# Side-chain swaps in a minibinder for a DUF1488 protein

The target is a DUF1488 domain-containing protein from Burkholderiaceae.

Target sequence: MQIMFPNEAPEYSGPDLTLAFPAMIDGERVECTITAAALEDHFGAASPRAEDMLNAFDHHRDRIEACARRLLSETRAQCLVLRSGYVRFVQAHGNAS

Starting minibinder: MSEKEKVDKIEKRFLKFLEELRKKSKKLSEKEVHYRAGLILKVFLQEFMKSEAGKKKLKKLIKEIKKDPLLFPKEQIDEVIEGYYQ

Structure prediction before any mutation:
């Protein structure tokens, strides 16, 4: 299974308070999203405002994508939502080197 | 495709991933098995939670997977579910 993340600007959703970003799994596009809570709790977003969420995403994109990669690698999900509790779980085990 | 048929397909996929992990568990540490089981549950939880039929199926499945301490340590299932709501 080949997973890559196109370097495209994330899309903000005000109603959902999320940022959407793409992943490619074996050449097929899968939508990943990350919640405002996850960005605030783990990636330094000052608030759920679009500017703060986008800034946090921009500064921590590689870590966010690593979390998404770990979850996608164990399943063939049609979409993925990175919630605060999901990121916490992955980070607790993601530094096992 | 009906909501029930979609949920039945999600269930089959979930159980297939758990069975494959159970087969791999002989070559993995206990910590790695529990971690991978947690990842599988987190991803499939979000798929089940998309519909009321999925939520009902999930409740039944949770009772069954709690009987399998090889894949899921006692407290992990509750922790995963709580994390979905955070």
């Amino acid at each position: 299974m080949q997973i890559m993340f196109p370097n495209e600007a994330p899309e903000y959703s005000g109603p959902d308070l999320t940022l959407a970003f793409p992943a490619m799994i074996d050449g097929e596009r899968v939508e990943c999203t990350i919640t405002a809570a996850a960005l605030e709790d783990h990636f330094g977003a000052a608030s759920p405002r679009a500017e703060d969420m986008l800034n946090a995403f921009d500064h921590h994109r590689d870590r966010i994508e690593a979390c998404a990669r770990r979850l996608l690698s164990e399943t063939r999900a049609q979409c993925l939502v990175l919630r605060s509790g999901y990121v916490r779980f992955v980070q607790a085990h993601g530094n096992a080197s | 495709m009906s909501e029930k048929e979609k949920v039945d397909k999600i269930e089959k996929r979930f159980l297939k991933f758990l069975e494959e992990l159970r087969k791999k568990s002989k070559k993995l540490s206990e910590k790695e098995v529990h971690y991978r089981a947690g990842l599988i549950l987190k991803v499939f939880l979000q798929e089940f939670m998309k519909s009321e039929a999925g939520k009902k199926k999930l409740k039944k499945l949770i009772k069954e997977i709690k009987k399998d301490p090889l894949l899921f340590p006692k407290e992990q299932i509750d922790e995963v579910i709580e994390g979905y709501y955070q």

All structures and changes in binding described here are computational predictions, not experimental measurements.

## Arg13 to Phe

Swapping Arg13 to Phe in the binder's first helix is predicted to be harmful. The arginine hydrogen bonds to the backbone of target Arg76, something a phenylalanine side chain cannot do. Losing that bond is a plausible cause, but the modelled placement is too uncertain to say what the ring does instead. The starting design remains the reference, the best design so far and the basis for the next swap.

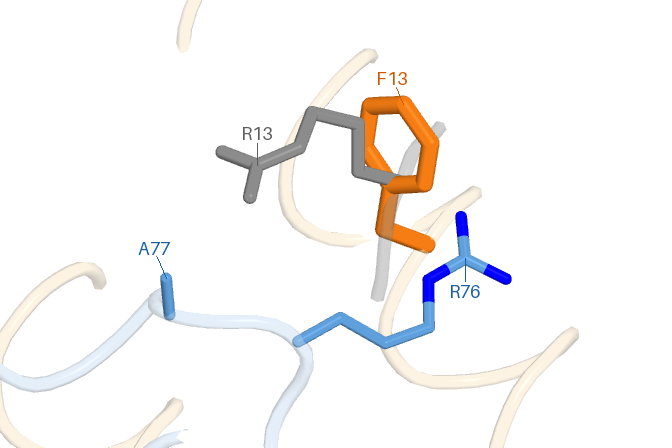
Binder Arg13 to Phe, with the old side chain in gray, the new one in orange, and target Arg76 and Ala77 in blue. Dashes in these pictures mark polar contacts in a single prediction; a bond that most other predictions lack is treated as absent in the text.

## Lys42 to Ala

The variant with Lys42 to Ala, in binder helix 2, is expected to be a much stronger binder. Lysine lies against target Tyr86 and Phe89. Alanine gives up Phe89 but still touches Tyr86 and keeps the hydrogen bond from its own backbone to that residue. Elsewhere, binder Gln46 gains contact with target Val81, while binder Glu79 meets target Phe89 and hydrogen bonds to His93.

A long, charged side chain probably suits this aromatic patch poorly, and removing it may let the neighbors settle closer. This variant becomes the reference.

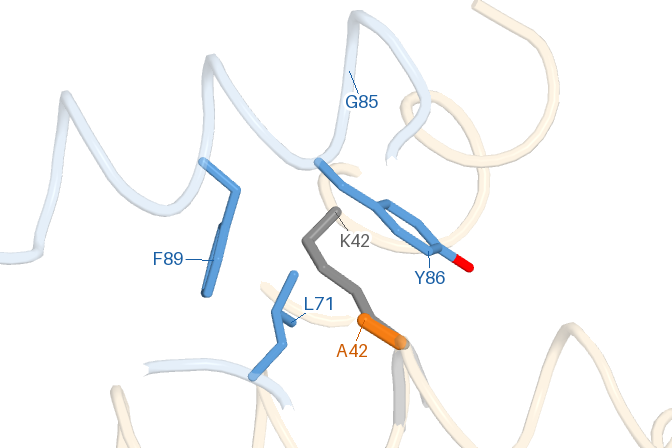
Binder Lys42 to Ala, beside target Leu71, Gly85, Tyr86 and Phe89.

## Val43 to Tyr

One position along, changing binder Val43 to Tyr is expected to reduce affinity. Valine sits against target Leu71 and Thr75, whereas tyrosine touches Thr75 and Ala77. Binder Ile40 and Phe44 also lose contact with target Thr75, which suggests that the large ring props this part of the helix away from the surface. Valine stays.

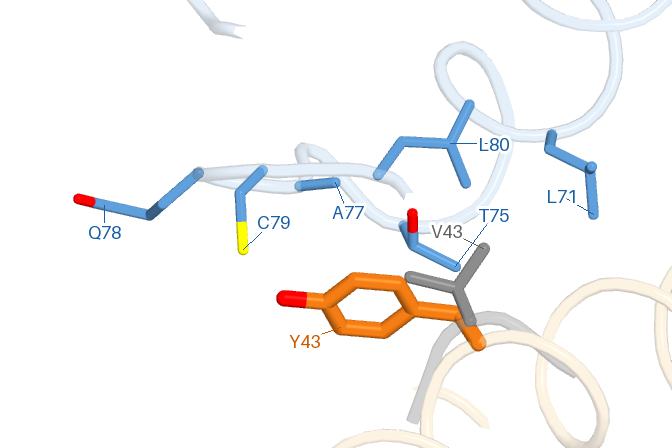
Binder Val43 to Tyr, with target residues including Leu71, Thr75 and Ala77.

## Gln76 to Met

In binder helix 4, Gln76 to Met is predicted to be harmless, with no clear gain. Both side chains rest against target Phe89. Methionine is often a good partner for an aromatic ring, but here it seems to add little to what glutamine already provides. The reference is unchanged.

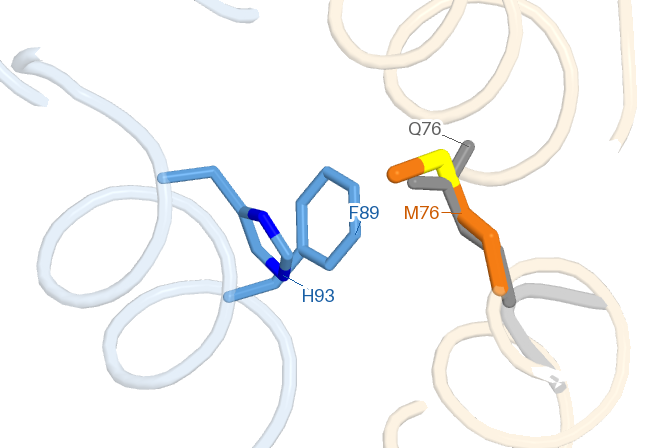
Binder Gln76 to Met, near target Phe89 and His93.

## Val80 to Met

A turn further along that helix, Val80 to Met is predicted to be damaging. Methionine keeps valine's contact with target Phe89 and also reaches Tyr86. Binder Tyr35 and Gln46 gain hydrogen bonds to the target backbone, at Val90 and Cys79 respectively.

However, binder Ala42 loses its backbone hydrogen bond to target Tyr86, and binder Gln46 no longer rests against target Val81 or Tyr86. The longer side chain may disturb more than it adds, and it is not kept.

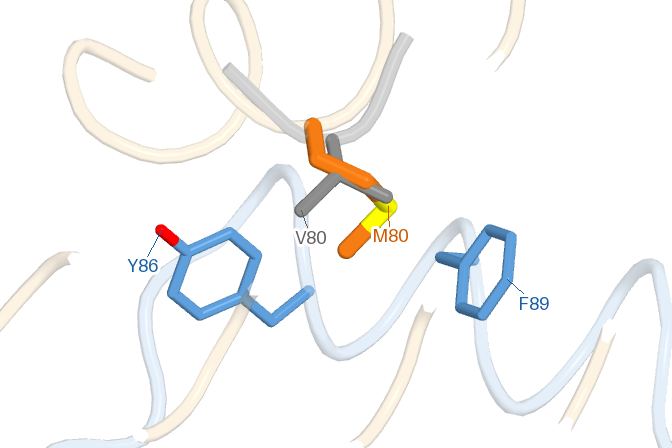
Binder Val80 to Met, next to target Tyr86 and Phe89.

## Pro73 to Ser

Changing Pro73 to Ser in a binder loop is expected to enhance affinity. Neither residue makes lasting contact with the target. Nearby, binder Gln76 now leans against target His93 and hydrogen bonds to it, while a salt bridge between binder Arg36 and target Glu74 disappears.

Proline restricts the backbone, so serine may free helix 4 to adjust its position, though the contacts do not establish this. Ser73 joins Ala42 in the new reference.

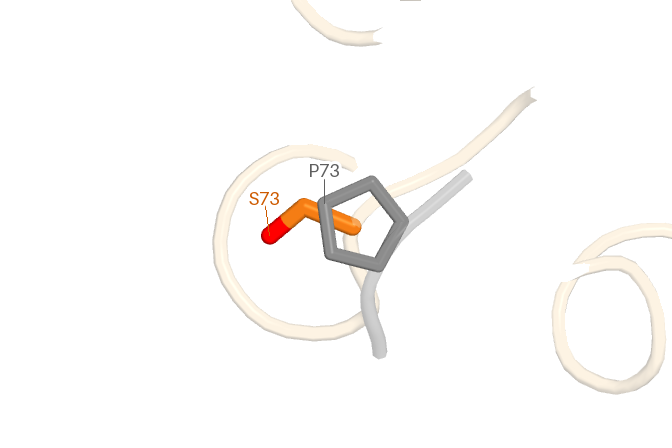
Binder Pro73 to Ser, with no target residue near enough to be drawn.

## Tyr84 to Gln

A much weaker binder is expected when Tyr84, in binder helix 4, changes to Gln. Tyrosine lies against target Arg83 and Tyr86, and makes a backbone hydrogen bond to Arg83. Glutamine still touches Arg83 but loses that bond, and it trades the packing against Tyr86 for a hydrogen bond. A flexible amide appears to be a poor substitute for a broad ring here, so the reference keeps tyrosine.

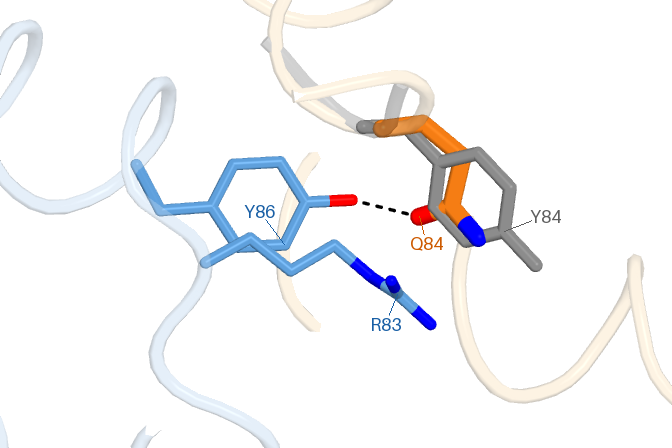
Binder Tyr84 to Gln, alongside target Arg83 and Tyr86.

## Val43 to Ser

Back in binder helix 2, Val43 to Ser is predicted to be very harmful. Serine keeps valine's contact with target Thr75 and adds a hydrogen bond to it, but no longer reaches Leu71. Both serine and tyrosine give up that leucine, which suggests that the site favors a compact hydrophobic side chain. Valine is retained.

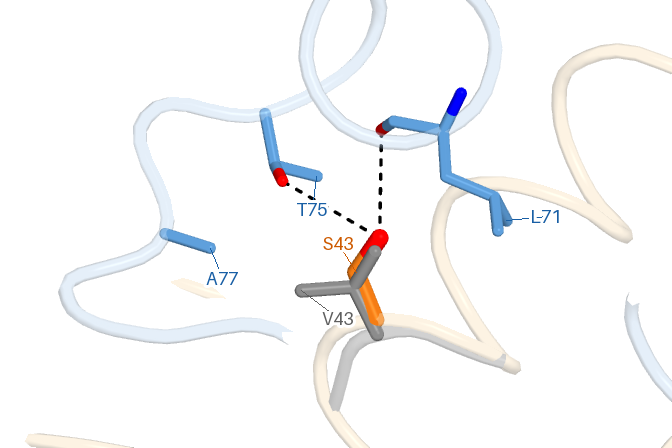
Binder Val43 to Ser, with target Leu71, Thr75 and Ala77.

## Glu32 to Asp and Gln46 to Asn

This variant shortens two side chains in binder helix 2, Glu32 to Asp and Gln46 to Asn, and is expected to reduce affinity sharply. Glu32 forms a salt bridge with target Arg70, while Asp32 finds no stable partner on the target. Asn46 preserves glutamine's hydrogen bond to the backbone of target Val81, sits against that residue and adds a bond to Arg83. Binder Arg36 also regains its salt bridge with target Glu74.

The lost reach to Arg70 is a tempting explanation, but the effects of the two swaps cannot be separated. Neither is carried forward.

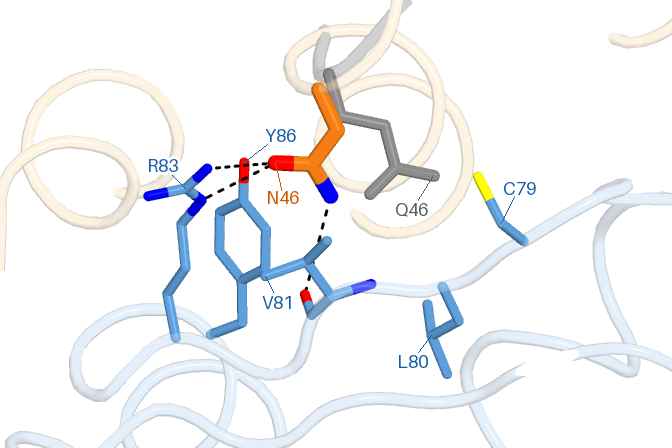
Binder Gln46 to Asn, among target Cys79, Leu80, Val81, Arg83 and Tyr86.

## Ala42 to Ile and Leu45 to Gln

Together, Ala42 to Ile and Leu45 to Gln in binder helix 2 are predicted to be advantageous. Alanine touches only target Tyr86. Isoleucine lacks alanine's backbone hydrogen bond but spans target Leu71, Tyr86 and Phe89. Binder Leu45 only grazes target Tyr86, whereas Gln45 hydrogen bonds to it. Binder Tyr35 also gains a bond to the backbone of target Val90.

Isoleucine plausibly fills the hydrophobic patch without lysine's charge, while glutamine supplies a polar partner beside it. Either or both could account for the gain, and both enter the reference.

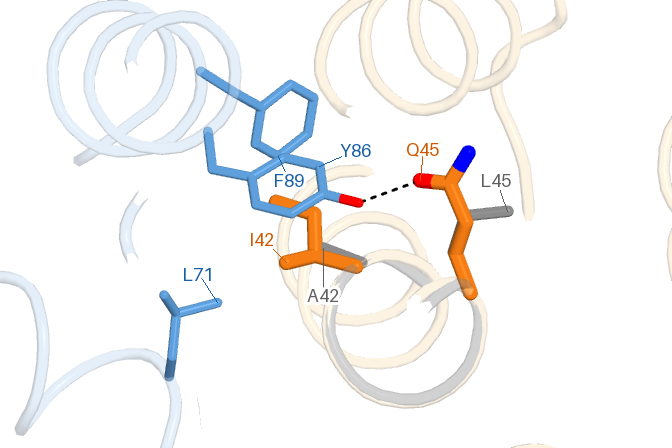
Binder Ala42 to Ile and Leu45 to Gln, with target Leu71, Tyr86 and Phe89.

## Gln45 to Met

Swapping the binder's new Gln45 to Met is expected to give a weaker binder. The hydrogen bond to target Tyr86 goes, and methionine, like the earlier leucine, only brushes that residue. Binder Val80 gains contact and a backbone hydrogen bond with target Tyr86, and binder Glu79 touches target Phe89, apparently without making up the loss. Since Ile42 is unchanged, this suggests that the polar group of Gln45 matters in its own right. Glutamine stays.

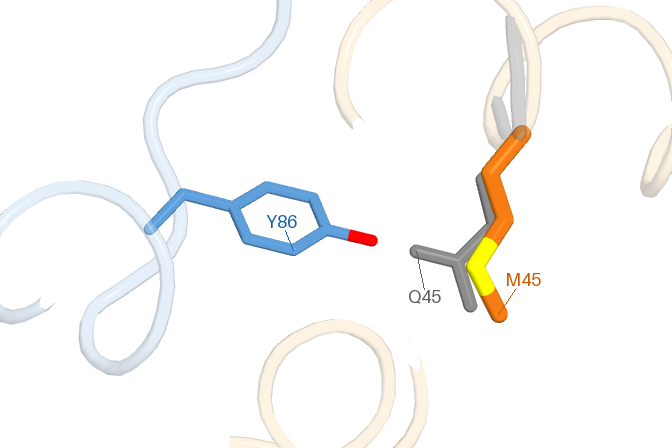
Binder Gln45 to Met, beside target Tyr86.

## Tyr35 to Leu

Tyr35 to Leu, in binder helix 2, is predicted to be tolerated, leaving affinity about the same. Tyrosine touches target Arg70, Phe89, His93 and Gly94, and hydrogen bonds to the backbone of Val90. Leucine keeps only His93 and Gly94. The contacts do not explain why this costs so little. With no clear gain, the reference retains tyrosine.

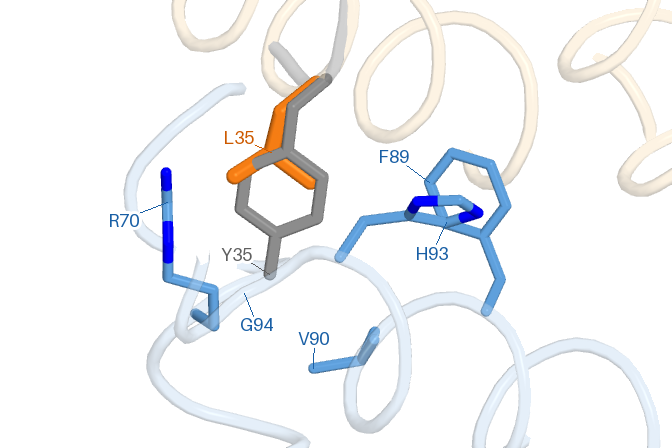
Binder Tyr35 to Leu, among target Arg70, Phe89, Val90, His93 and Gly94.

## Glu79 to Trp

On binder helix 4, the swap of Glu79 to Trp is predicted to be harmful. Glutamate hydrogen bonds to target His93. Tryptophan instead bonds to the backbone of target Gly85 and spreads over Arg88, Phe89 and Ala92, while binder Tyr35 exchanges contact with target Gly94 for Val90. The bond to His93, or the negative charge itself, may be worth more than the added surface. The swap is dropped.

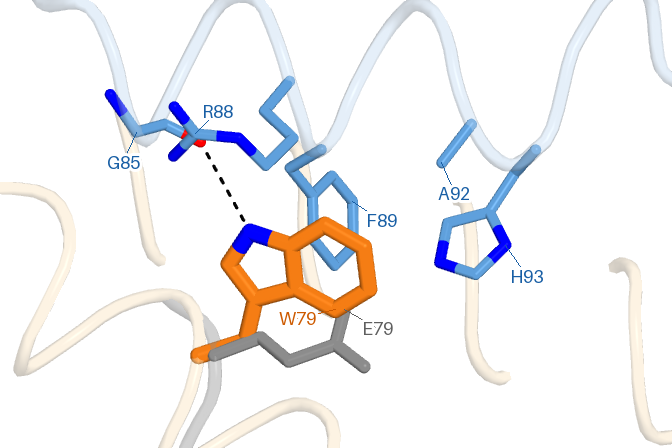
Binder Glu79 to Trp, near target Gly85, Arg88, Phe89, Ala92 and His93.

## Gly83 to Gln

Changing Gly83 to Gln in the same binder helix is predicted to be severely damaging. Glycine makes only glancing contact with target Arg83, Gly85 and Tyr86. Glutamine presses against Gly85 and Tyr86, and hydrogen bonds to the Gly85 backbone and to Arg88.

Meanwhile, binder Gln76 loses both its packing and its hydrogen bond with target His93, and binder Tyr84 loses its backbone bond to target Arg83. Having no side chain here probably lets helix 4 lie close to the target. Glycine remains.

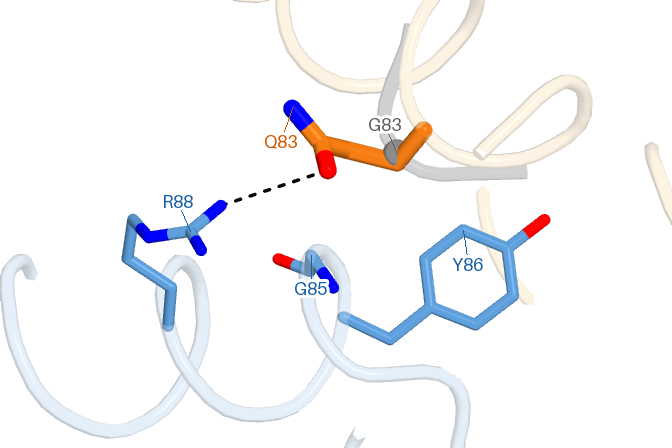
Binder Gly83 to Gln, next to target Gly85, Tyr86 and Arg88.

## Leu39 to Lys

Reduced affinity is expected from Leu39 to Lys in binder helix 2. Leucine nestles among target Arg70, Leu71, Glu74 and Phe89. Lysine still touches Leu71 and Glu74, adding a salt bridge with Glu74 and a hydrogen bond to the Arg70 backbone, but it leaves Phe89.

Elsewhere, binder Glu79 meets target Phe89, and binder Arg36 no longer sits near the like charge of target Arg70. Against that, binder Glu32 loses its salt bridge with Arg70, and binder Tyr35 its bond to target Val90. A charge in this partly hydrophobic site seems to cost more than it returns, and leucine is kept.

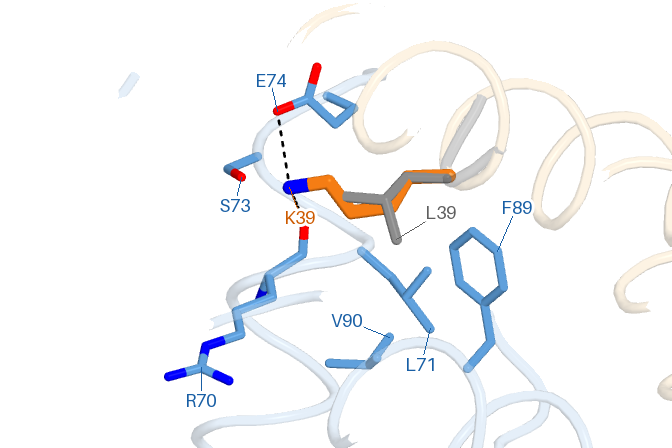
Binder Leu39 to Lys, with target residues including Arg70, Leu71, Glu74 and Phe89.

## Tyr35 to Phe

Removing a hydroxyl by changing binder Tyr35 to Phe is predicted to be harmless, though no more helpful than tyrosine. The ring still touches target Arg70, Phe89, His93 and Gly94, and simple contact with Val90 replaces the hydrogen bond. Binder Val43 loses touch with target Leu71. As with leucine at position 35, the hydroxyl's bond looks dispensable. The reference stays as it is.

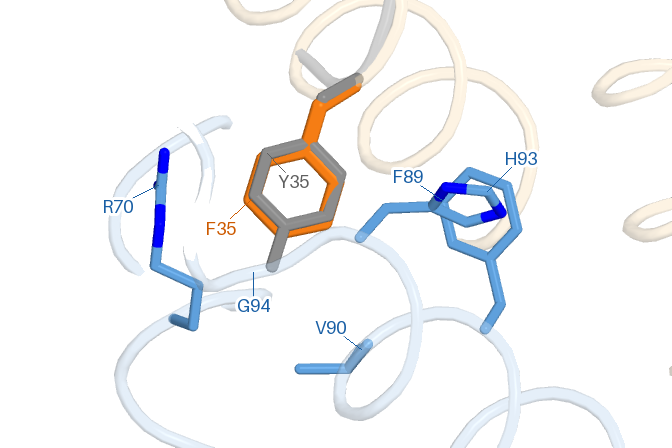
Binder Tyr35 to Phe, with target Arg70, Phe89, Val90, His93 and Gly94.

## Ile42 to Trp

The variant with binder Ile42 to Trp is expected to be a far weaker binder. Tryptophan keeps isoleucine's contacts with target Leu71 and Tyr86, but meets Arg83 in place of Phe89. Binder Tyr35 and Tyr84 lose their hydrogen bonds to target Val90 and Arg83 respectively, and binder Gln46 comes away from target Tyr86. Such scattered losses suggest that the ring is too bulky for the site. Isoleucine stays.

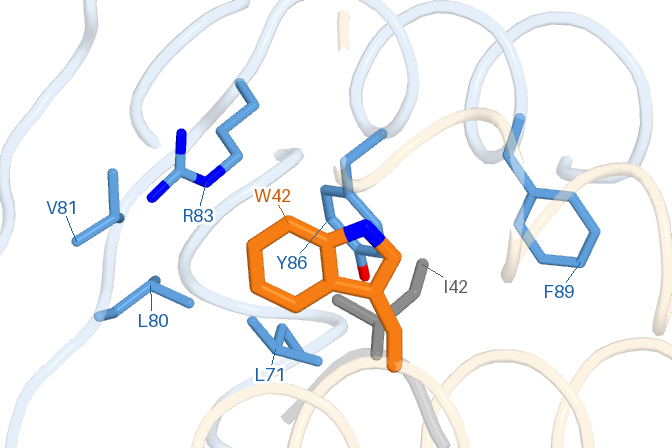
Binder Ile42 to Trp, amid target residues including Leu71, Arg83, Tyr86 and Phe89.

## The resulting design

The best design overall combines Lys42 to Ile (by way of alanine), Leu45 to Gln and Pro73 to Ser. It is expected to be a much stronger binder than the starting design, and its interface is predicted with confidence.

Final sequence: MSEKEKVDKIEKRFLKFLEELRKKSKKLSEKEVHYRAGLILIVFQQEFMKSEAGKKKLKKLIKEIKKDPLLFSKEQIDEVIEGYYQ

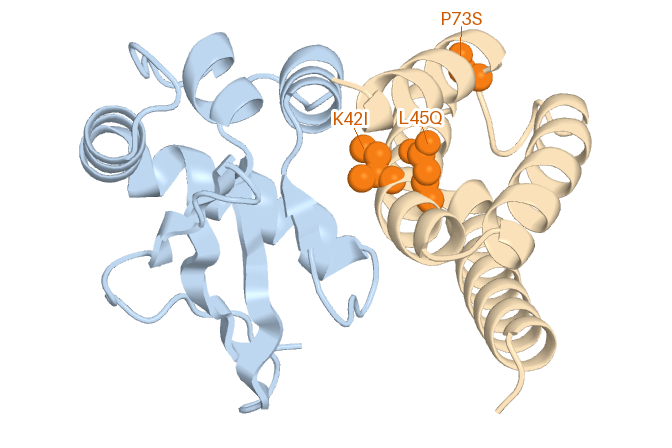
The whole final complex, with the target in pale blue, the binder in pale orange and the changed side chains as orange spheres.

## What this target wants from a binder

The predictions favor medium-sized hydrophobic side chains on binder helix 2, where Leu39, Ile42 and Val43 together cover target Leu71, Thr75, Tyr86 and Phe89. They argue against lysine at 39 or 42, bulky rings at 42 or 43, and a small polar residue at 43.

Around that center, the favored design has polar side chains with enough reach: binder Gln45 for target Tyr86, binder Glu79 for target His93 and, less certainly, binder Arg13 for the target Arg76 backbone. Binder Glu32 and Gln46, which reach target Arg70 and Val81, are best not shortened together.

On binder helix 4, the predictions prefer a compact Val80, a tiny Gly83 and an aromatic Tyr84, with serine over proline at loop position 73. There is more freedom at binder position 35, which accepts Tyr, Phe or Leu, and at 76, where Met matches Gln in the one setting tried. Above all, the predictions warn against adding bulk just to gain contacts, since larger side chains at binder positions 79, 80 and 83 each touch more of the target yet are expected to reduce affinity.